# A nanobody against the helical face of a streptococcal DUF4176 protein

The binder covers a mostly helical surface of a DUF4176 domain-containing protein from Streptococcus, where glutamates lie among tyrosines and aliphatic side chains. All structures and binding effects here are predicted by computation, and none is measured.

Target sequence: MTNEEYLQEIEQYIIQLKQYKEESKTLAAGMIGENFTQDEMFFVSALNRRVQFIDGIIVLLRERNLTCAGVLVRTQLDNLMRVFAAFISKDRQKFVDDYLKGKAIRNMLDVDDNKMTDVYLKGRISEYYPEIDEIYNRSSGYVHLSSVAFHETFWSDGENSLQFAIGFPPREELNIILIESAEVFCYFTKAEFDLFQKVSDSKSDFDKRLN

Starting nanobody: QVQLVESGGGLVQAGGSLRLSCAASGRTSDIHPMGWFRQAPGKEREIVGAIHILIDVTYYADSVRGRVTISRDYAQNTVYLQMNSLKPEDTAVYYCAASLLFSLYDFVRTGDADYWGQGTQVTVSS

Folding the sequences together gives this model.
């Protein structure tokens, strides 16, 4: 895929990312109600973090910075998993308290009294978002940081000589990986938004129970 | 399984508009890319446009870019292809397609789809 084709196609992902950013601001404003709780502070901070990651990846995608885009893809997944852990936790307020005191999520319990280890959370989140399993399997081959960094720096021109570049955007052959990174980032962002919406709805249900 | 049923094809004058519909039924929760391919007589089937229904990112072929829009109705599991400023070279059988694959770009690039509609004829007269 040529750089010109890339810039045309990546704009569709950037348009969608900007829309996710506006949706994030709207959801955060809705969470800041009369009874602003500690668990809502956690979720609002996670929403702000995702907005920062959105702004960051847009710049990286336009500059064709594959290495840093891959880092933000992984970081957006980590943010999704943190929000998911809060969603399935046994007690959201205790989860947030323990998290803010520095307790590792892997040592906290979900609603079924299982420790929320990375392996456990991956299994549980795939029950809600089965596409994550496909992404994990695929991303181990394409978005692995060490492999991408090597192929950005060195390549063969097919004439028994090694080519290299330092401080330049990746070759056009790597543009498809940038498209795939944007696609995966959009999916993690969408899944995270769905979880934020579920948390917001749960607060409304809780308020109804008190009345 | 999933079934795809196209509608909205027909005869239209050059410069006119048509809206194609693709209704999906069955186990649609596993569908990610959905899109439209077309095949003119004596030509290979080609991508027209696609949407990733989980993230709402769209793709349009260069031959139709700026003249077509893909949209969807979540309640009816329906994807629409709005075509404007139609040209005689847009004359083809239009196929709805869908995939279990996650990647929109792999779907567009390979044209490998798990489900195909029967096709609807679009004819643009001079």
């Amino acid at each position: 895929m040529t750089n010109e084709e890339y810039l045309q196609e990546i704009e569709q992902y950037i348009i969608q990312l900007k829309q996710y950013k506006e949706e994030s601001k709207t959801l955060a404003a809705g969470m800041i109600g009369e009874n602003f709780t500690q668990d809502e502070m956690f979720f609002v901070s996670a929403l702000n973090r995702r907005v920062q990651f959105i702004d960051g990846i847009i710049v990286l995608l336009r500059e064709r910075n594959l290495t840093c885009a891959g880092v933000l893809v992984r970081t957006q997944l980590d943010n999704l998993m943190r929000v998911f852990a809060a969603f399935i936790s046994k007690d959201r307020q205790k989860f947030v308290d323990d998290y803010l005191k520095g307790k590792a999520i892997r040592n906290m319990l979900d609603v079924d009294d299982n420790k929320m280890t990375d392996v456990y959370l991956k299994g549980r989140i795939s029950e809600y978002y089965p596409e994550i399993d496909e992404i994990y399997n695929r991303s181990s081959g394409y978005v692995h940081l060490s492999s991408v960094a090597f192929h950005e720096t060195f390549w063969s021109d097919g004439e028994n000589s090694l080519q290299f570049a330092i401080g330049f955007p990746p070759r056009e052959e790597l543009n498809i990986i940038l498209i795939e990174s944007a696609e995966v980032f959009c999916y993690f962002t969408k899944a995270e938004f769905d979880l934020f919406q579920k948390v917001s709805d749960s607060k409304s249900d809780f308020d109804k129970r008190l009345n | 399984q999933v079934q795809l049923v196209e509608s909205g094809g027909g005869l239209v004058q050059a410069g006119g508009s048509l809206r194609l519909s693709c209704a999906a039924s069955g186990r649609t929760s596993d569908i990610h890319p959905m899109g439209w391919f077309r095949q003119a007589p004596g030509k290979e089937r080609e991508i027209v446009g696609a949407i990733h229904i989980l993230i709402d990112v769209t793709y349009y072929a260069d031959s139709v870019r700026g003249r077509v829009t893909i949209s969807r109705d979540y309640a009816q599991n329906t994807v629409y292809l709005q075509m404007n400023s139609l040209k005689p070279e847009d004359t083809a059988v239009y196929y709805c397609a869908a995939s279990l694959l996650f990647s929109l770009y792999d779907f567009v690039r390979t044209g490998d789809a798990d489900y195909w509609g029967q096709g609807t004829q679009v004819t643009v007269s001079s």

Numbering runs sequentially along each chain and follows no antibody scheme. Each design edits the reference, the best binder so far, and is compared with it.

## The CDR loops across the helices

The first design combines His32Ser, Ile55Thr and Tyr105Arg. His32 in CDR1 hydrogen-bonds to target Glu131, Ile55 in CDR2 rests against target Glu183, Cys186 and Tyr187, and Tyr105 in CDR3 covers target Met1, Ile176 and Ile179. Predicted affinity decreases sharply. No reliable complex emerges, so the loss cannot be traced to one edit.

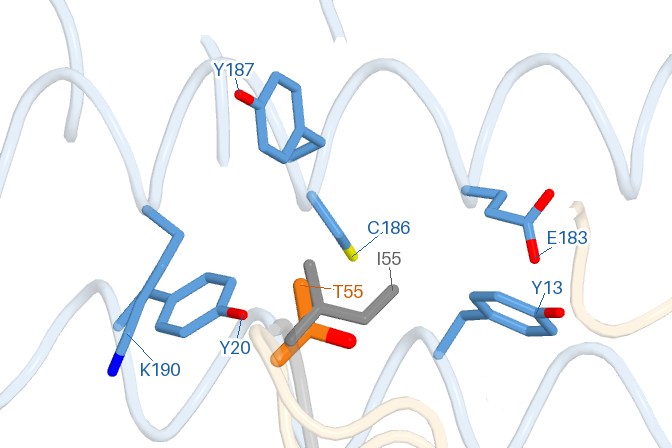
Ile55Thr is overlaid on the reference pose near target Glu183, Cys186 and Tyr187, with the old side chain gray, the new one orange and target residues blue. The close-ups each come from a single predicted structure, whose polar contacts are dashed; a bond that most other predictions lack is treated as absent in the text.

His52Tyr and Tyr105Ile replace a CDR2 histidine that grazes target Glu183 and the tyrosine over target Ile176 and Ile179. The pair comes out far behind. Its placement is uncertain, leaving crowding at binder position 52 or lost reach at 105 as guesses.

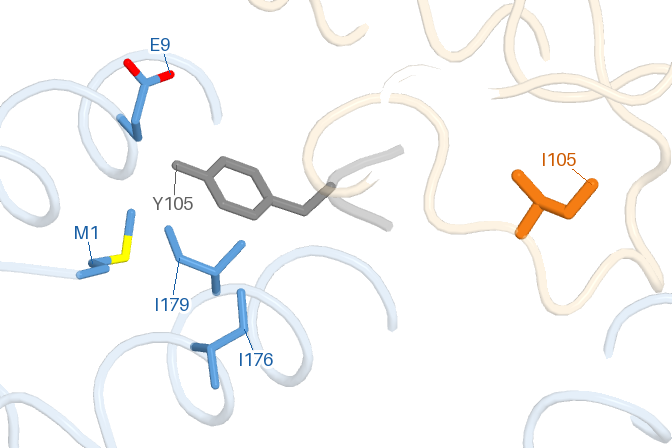
Tyr105Ile is overlaid on the reference pose beside target Met1, Glu9, Ile176 and Ile179.

Val57Ala shortens a CDR2 residue lying against target Gln12, Tyr13 and Gln16. With it come two CDR3 edits: Leu101Lys, at a glancing contact with target Glu134, and Leu104Met, where the backbone hydrogen-bonds to target Glu183. Predicted affinity is essentially unchanged, and the reference stays. Ala57 keeps only Tyr13, Lys101 finds no steady partner, and Met104 retains the backbone bond. A new salt bridge from binder Arg109 to target Glu9 may offset the lost packing.

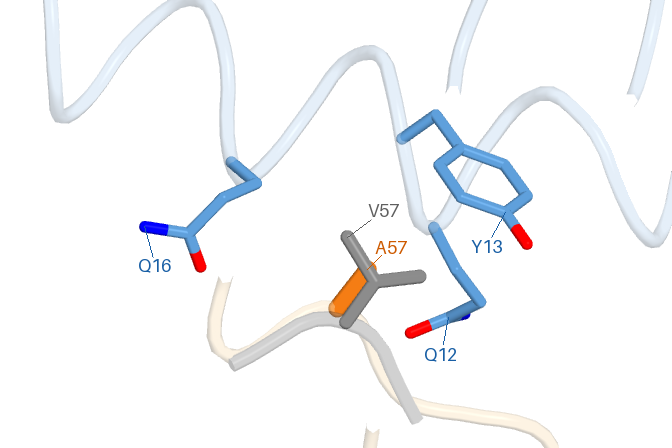
Val57Ala is shown with target Gln12, Tyr13 and Gln16.

## Around target Glu131 and Tyr187

His32Asn alters the partner of target Glu131, alongside Ser99Thr and Asp106Gly in CDR3. Ser99 has no lasting target contact, while Asp106 sits near the like charge of target Glu180. The design scores far below the reference and has no dependable pose. Any relief of repulsion is apparently outweighed, perhaps by losing the histidine or loosening the loop.

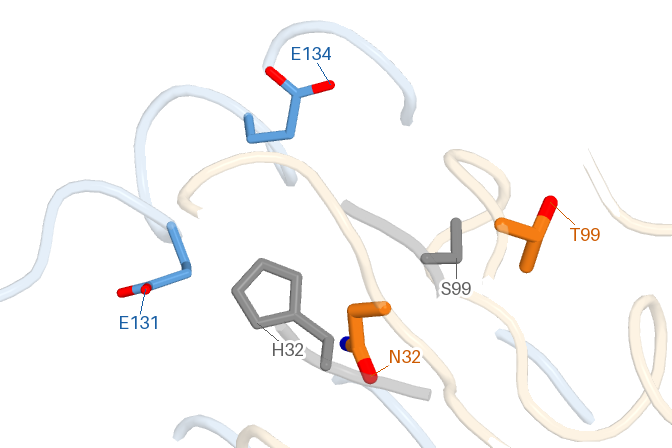
His32Asn and Ser99Thr are shown with target Glu131 and Glu134.

His32Trp alone enlarges the ring that touches and hydrogen-bonds to target Glu131. The edit is expected to hurt. Trp32 still touches the glutamate but makes no hydrogen bond, and binder Phe102 loses its own contact there. Bulk seems a poor substitute for a well-placed polar group.

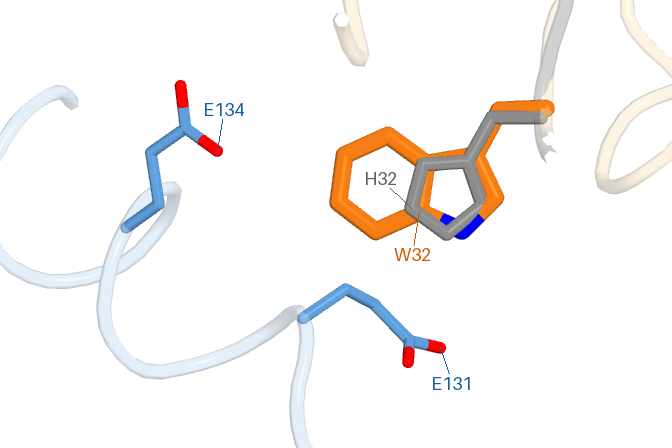
His32Trp appears beside target Glu131 and Glu134.

Val57Thr and Phe102Tyr each introduce a hydroxyl. Val57 meets target Gln12, Tyr13 and Gln16, while Phe102 in CDR3 nestles among target Glu131, Glu134, Ile135, Glu183 and Tyr187. Predicted affinity decreases greatly, with no trustworthy pose. Burying an unpaired hydroxyl at either site could be responsible.

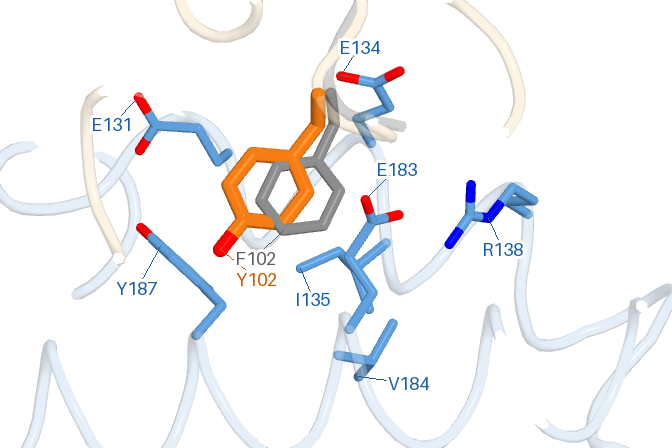
Phe102Tyr is overlaid on the reference pose among target Glu131, Ile135, Glu183 and Tyr187.

Leu54Thr shrinks a CDR2 residue touching target Glu131 and Tyr187, and Tyr105Phe removes the hydroxyl from the ring on target Met1, Ile176 and Ile179. This design comes out behind. Phe105 keeps that packing and adds a backbone bond to target Glu183, but Thr54 reaches only Tyr187. Binder His32 and Phe102 also lose their hydrogen bonds, suggesting that the leucine may support its neighbours.

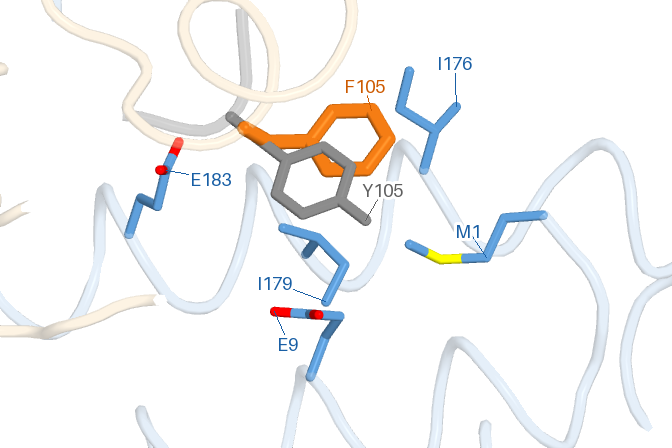
Tyr105Phe is shown with target Met1, Ile176, Ile179 and Glu183.

Ile55Trp and Phe102Trp enlarge two residues that contact target Glu183 and Tyr187, while Tyr59Ala removes a CDR2 ring from target Glu9. The combination scores far below the reference. It cannot be placed reliably, possibly because the tryptophans overfill the interface.

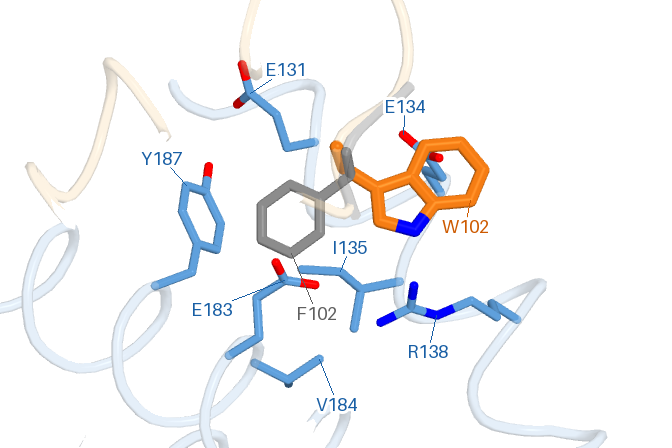
Phe102Trp is overlaid on the reference pose near target Ile135, Glu183 and Tyr187.

## Target Glu183 and its flanking patches

Ser103Phe replaces a CDR3 serine that hydrogen-bonds to target Glu183. Predicted affinity increases, and this design becomes the reference. The ring lies against target Arg138, Tyr142, Glu180 and Val184, and binder Tyr105 gains a hydrogen bond to target Glu9. Covering the valine and the carbon stems of charged residues is probably worth more than the serine's bond.

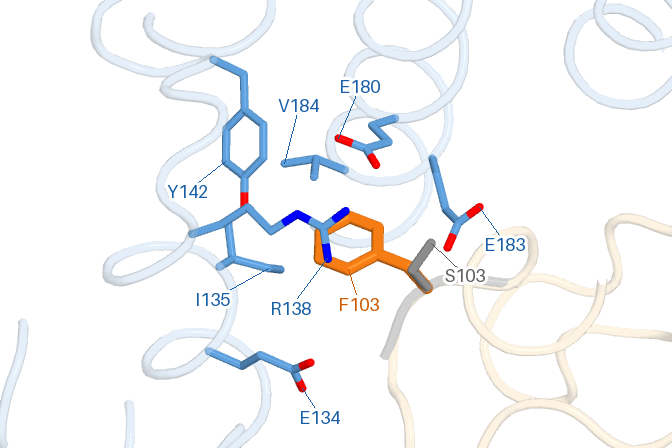
Ser103Phe is shown among target Arg138, Tyr142, Glu180, Glu183 and Val184.

His32Asn, now alone, changes the residue bonded to target Glu131. It is expected to hurt substantially. Asn32 makes no stable target contact: although asparagine can donate a hydrogen bond, it probably lacks the reach or geometry needed here.

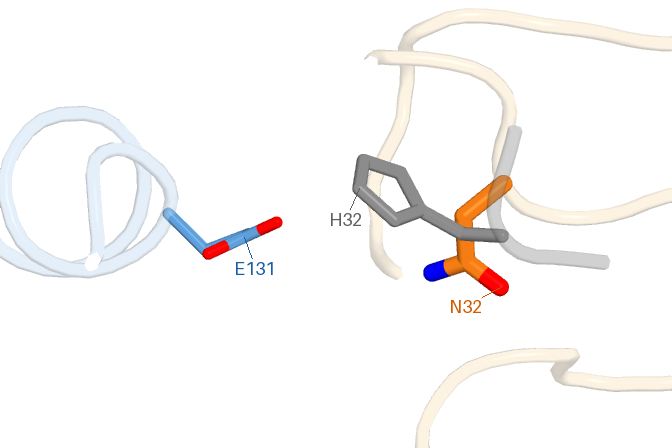
His32Asn appears with target Glu131.

His52Asn joins Ile55Thr and Tyr105Arg. His52 brushes target Glu183, Ile55 contacts target Glu183, Cys186 and Tyr187, and Tyr105 bonds to target Glu9 while covering Met1, Ile176 and Ile179. The design comes out ahead in the prediction, and all three edits carry forward. Asn52 hydrogen-bonds to Glu183, which Thr55 no longer touches. Arg105 preserves the packing and forms a salt bridge with Glu9, as binder Arg65 loses its own. Arginine's long stem and charged tip plausibly suit this mixed patch. Ile55Thr and Tyr105Arg also appear in the first design, so that loss may reflect His32Ser or the different background.

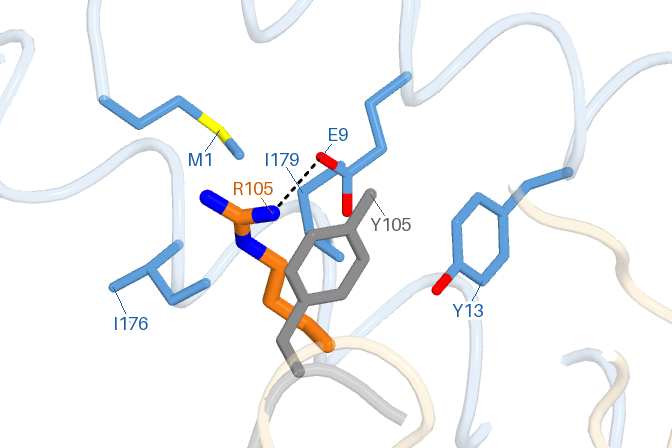
Tyr105Arg is shown with target Met1, Glu9, Ile176 and Ile179.

Leu54Tyr replaces the leucine on target Glu131 and Tyr187, and Leu101Arg replaces one with no consistent contact. The pair scores above the reference and takes its place. Tyr54 lies against target Tyr187 and Lys190 and hydrogen-bonds to the backbone of target Ala191, whereas Arg101 only skims target Glu134. Binder Phe102 and Phe103 extend their packing, although binder Asn52 loses its hydrogen bond and binder Asp56 loses a salt bridge to Lys190. The tyrosine's reach is a plausible explanation, but the arginine's charge could also help on this acidic surface.

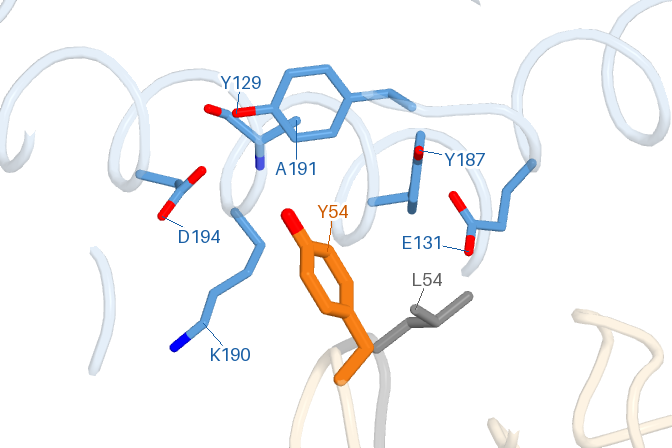
Leu54Tyr is shown with target Glu131, Tyr187, Lys190 and Ala191.

## From target Tyr13 to Arg138

Val57Met lengthens a side chain that now touches target Tyr13, Gln16 and Cys186. Predicted affinity decreases steeply. Met57 loses only Cys186, which hardly explains so large an effect, though the site may be too tight for a longer chain.

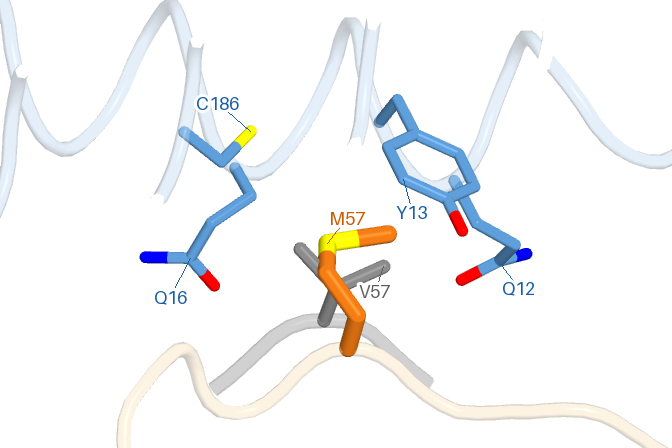
Val57Met appears among target Gln12, Tyr13, Gln16 and Cys186.

Phe103Tyr modifies the ring spanning target Glu134, Ile135, Arg138, Glu180, Glu183 and Val184, while Arg105Ser shortens the salt-bridge partner of target Glu9. The design comes out far behind. The binder shifts, Tyr103 leaves Glu134, Ile135 and Val184, and Ser105 holds no steady contact. Either the added hydroxyl or the missing arginine could drive the loss.

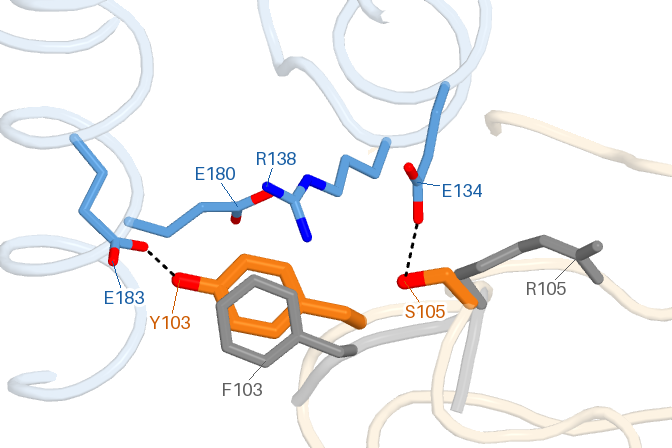
Phe103Tyr and Arg105Ser are shown near target Glu134, Arg138, Glu180 and Glu183, with the old binder overlaid on the new pose.

Leu104Ile and Asp106Trp come together. Leu104 bonds through its backbone to target Glu183, and Asp106 now forms a salt bridge with target Arg138. These edits are expected to hurt. Ile104 keeps its bond and adds packing on Glu183, but Trp106 scarcely reaches Arg138. The lost salt bridge may matter more than the aspartate's repulsion from target Glu180.

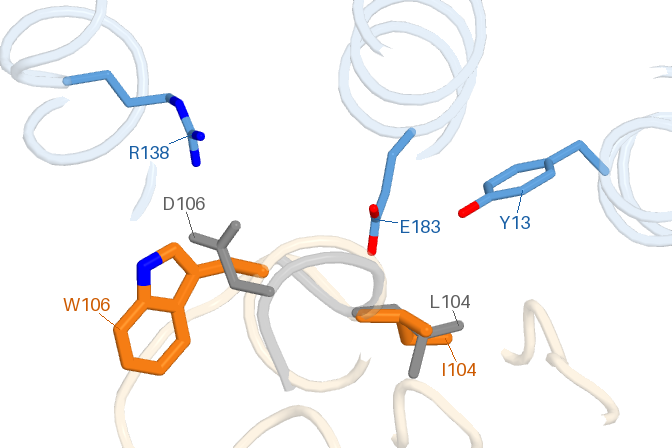
Leu104Ile and Asp106Trp appear with target Tyr13, Arg138 and Glu183.

Leu104Tyr alone puts a ring on the residue whose backbone holds target Glu183. It scores far below the reference. Tyr104 retains the bond and leans on Glu183, but packing is lost between binder Tyr60, Phe103 and Arg105 and target Gln12, Ile135 and Glu9, respectively. A rigid ring may displace neighbours in a way that flexible methionine does not.

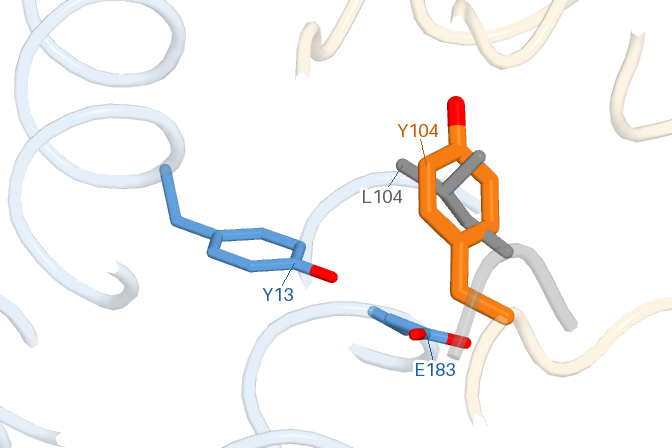
Leu104Tyr is shown with target Tyr13 and Glu183.

## The whole interface

The best design carries His52Asn, Leu54Tyr, Ile55Thr, Leu101Arg, Ser103Phe and Tyr105Arg. Its predicted affinity is far above that of the starting nanobody, and its interface is modelled with confidence.

Final sequence: QVQLVESGGGLVQAGGSLRLSCAASGRTSDIHPMGWFRQAPGKEREIVGAINIYTDVTYYADSVRGRVTISRDYAQNTVYLQMNSLKPEDTAVYYCAASLRFFLRDFVRTGDADYWGQGTQVTVSS

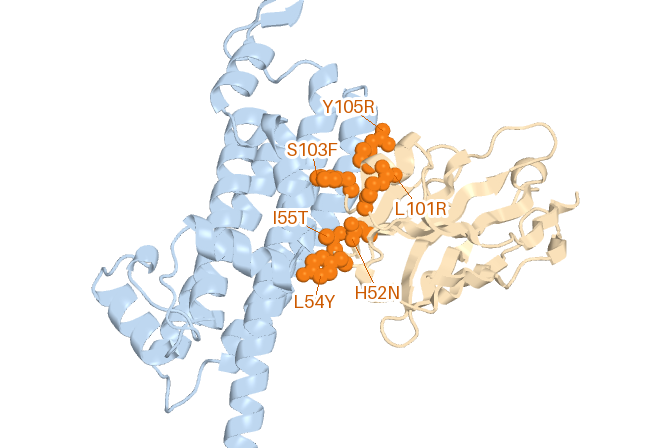
The final complex shows the target in pale blue and the binder in pale orange, with side chains that differ from the start as orange spheres.

The predictions favor phenylalanines at binder positions 102 and 103, covering target Ile135, Val184 and Tyr187. Around them, they favor precisely placed polar partners: binder His32 for target Glu131, Tyr54 for the target Ala191 backbone, Arg105 for target Glu9 and Asp106 for target Arg138. Of these, only His32 and Phe103 are supported by single edits.

Binder position 57 appears to need a compact side chain, and position 104 a leucine or methionine, with its backbone bonded to target Glu183. The predictions argue against replacing His32, lengthening Val57 or placing tyrosine at 104 and, more tentatively, against adding hydroxyls or bulk to the central phenylalanines.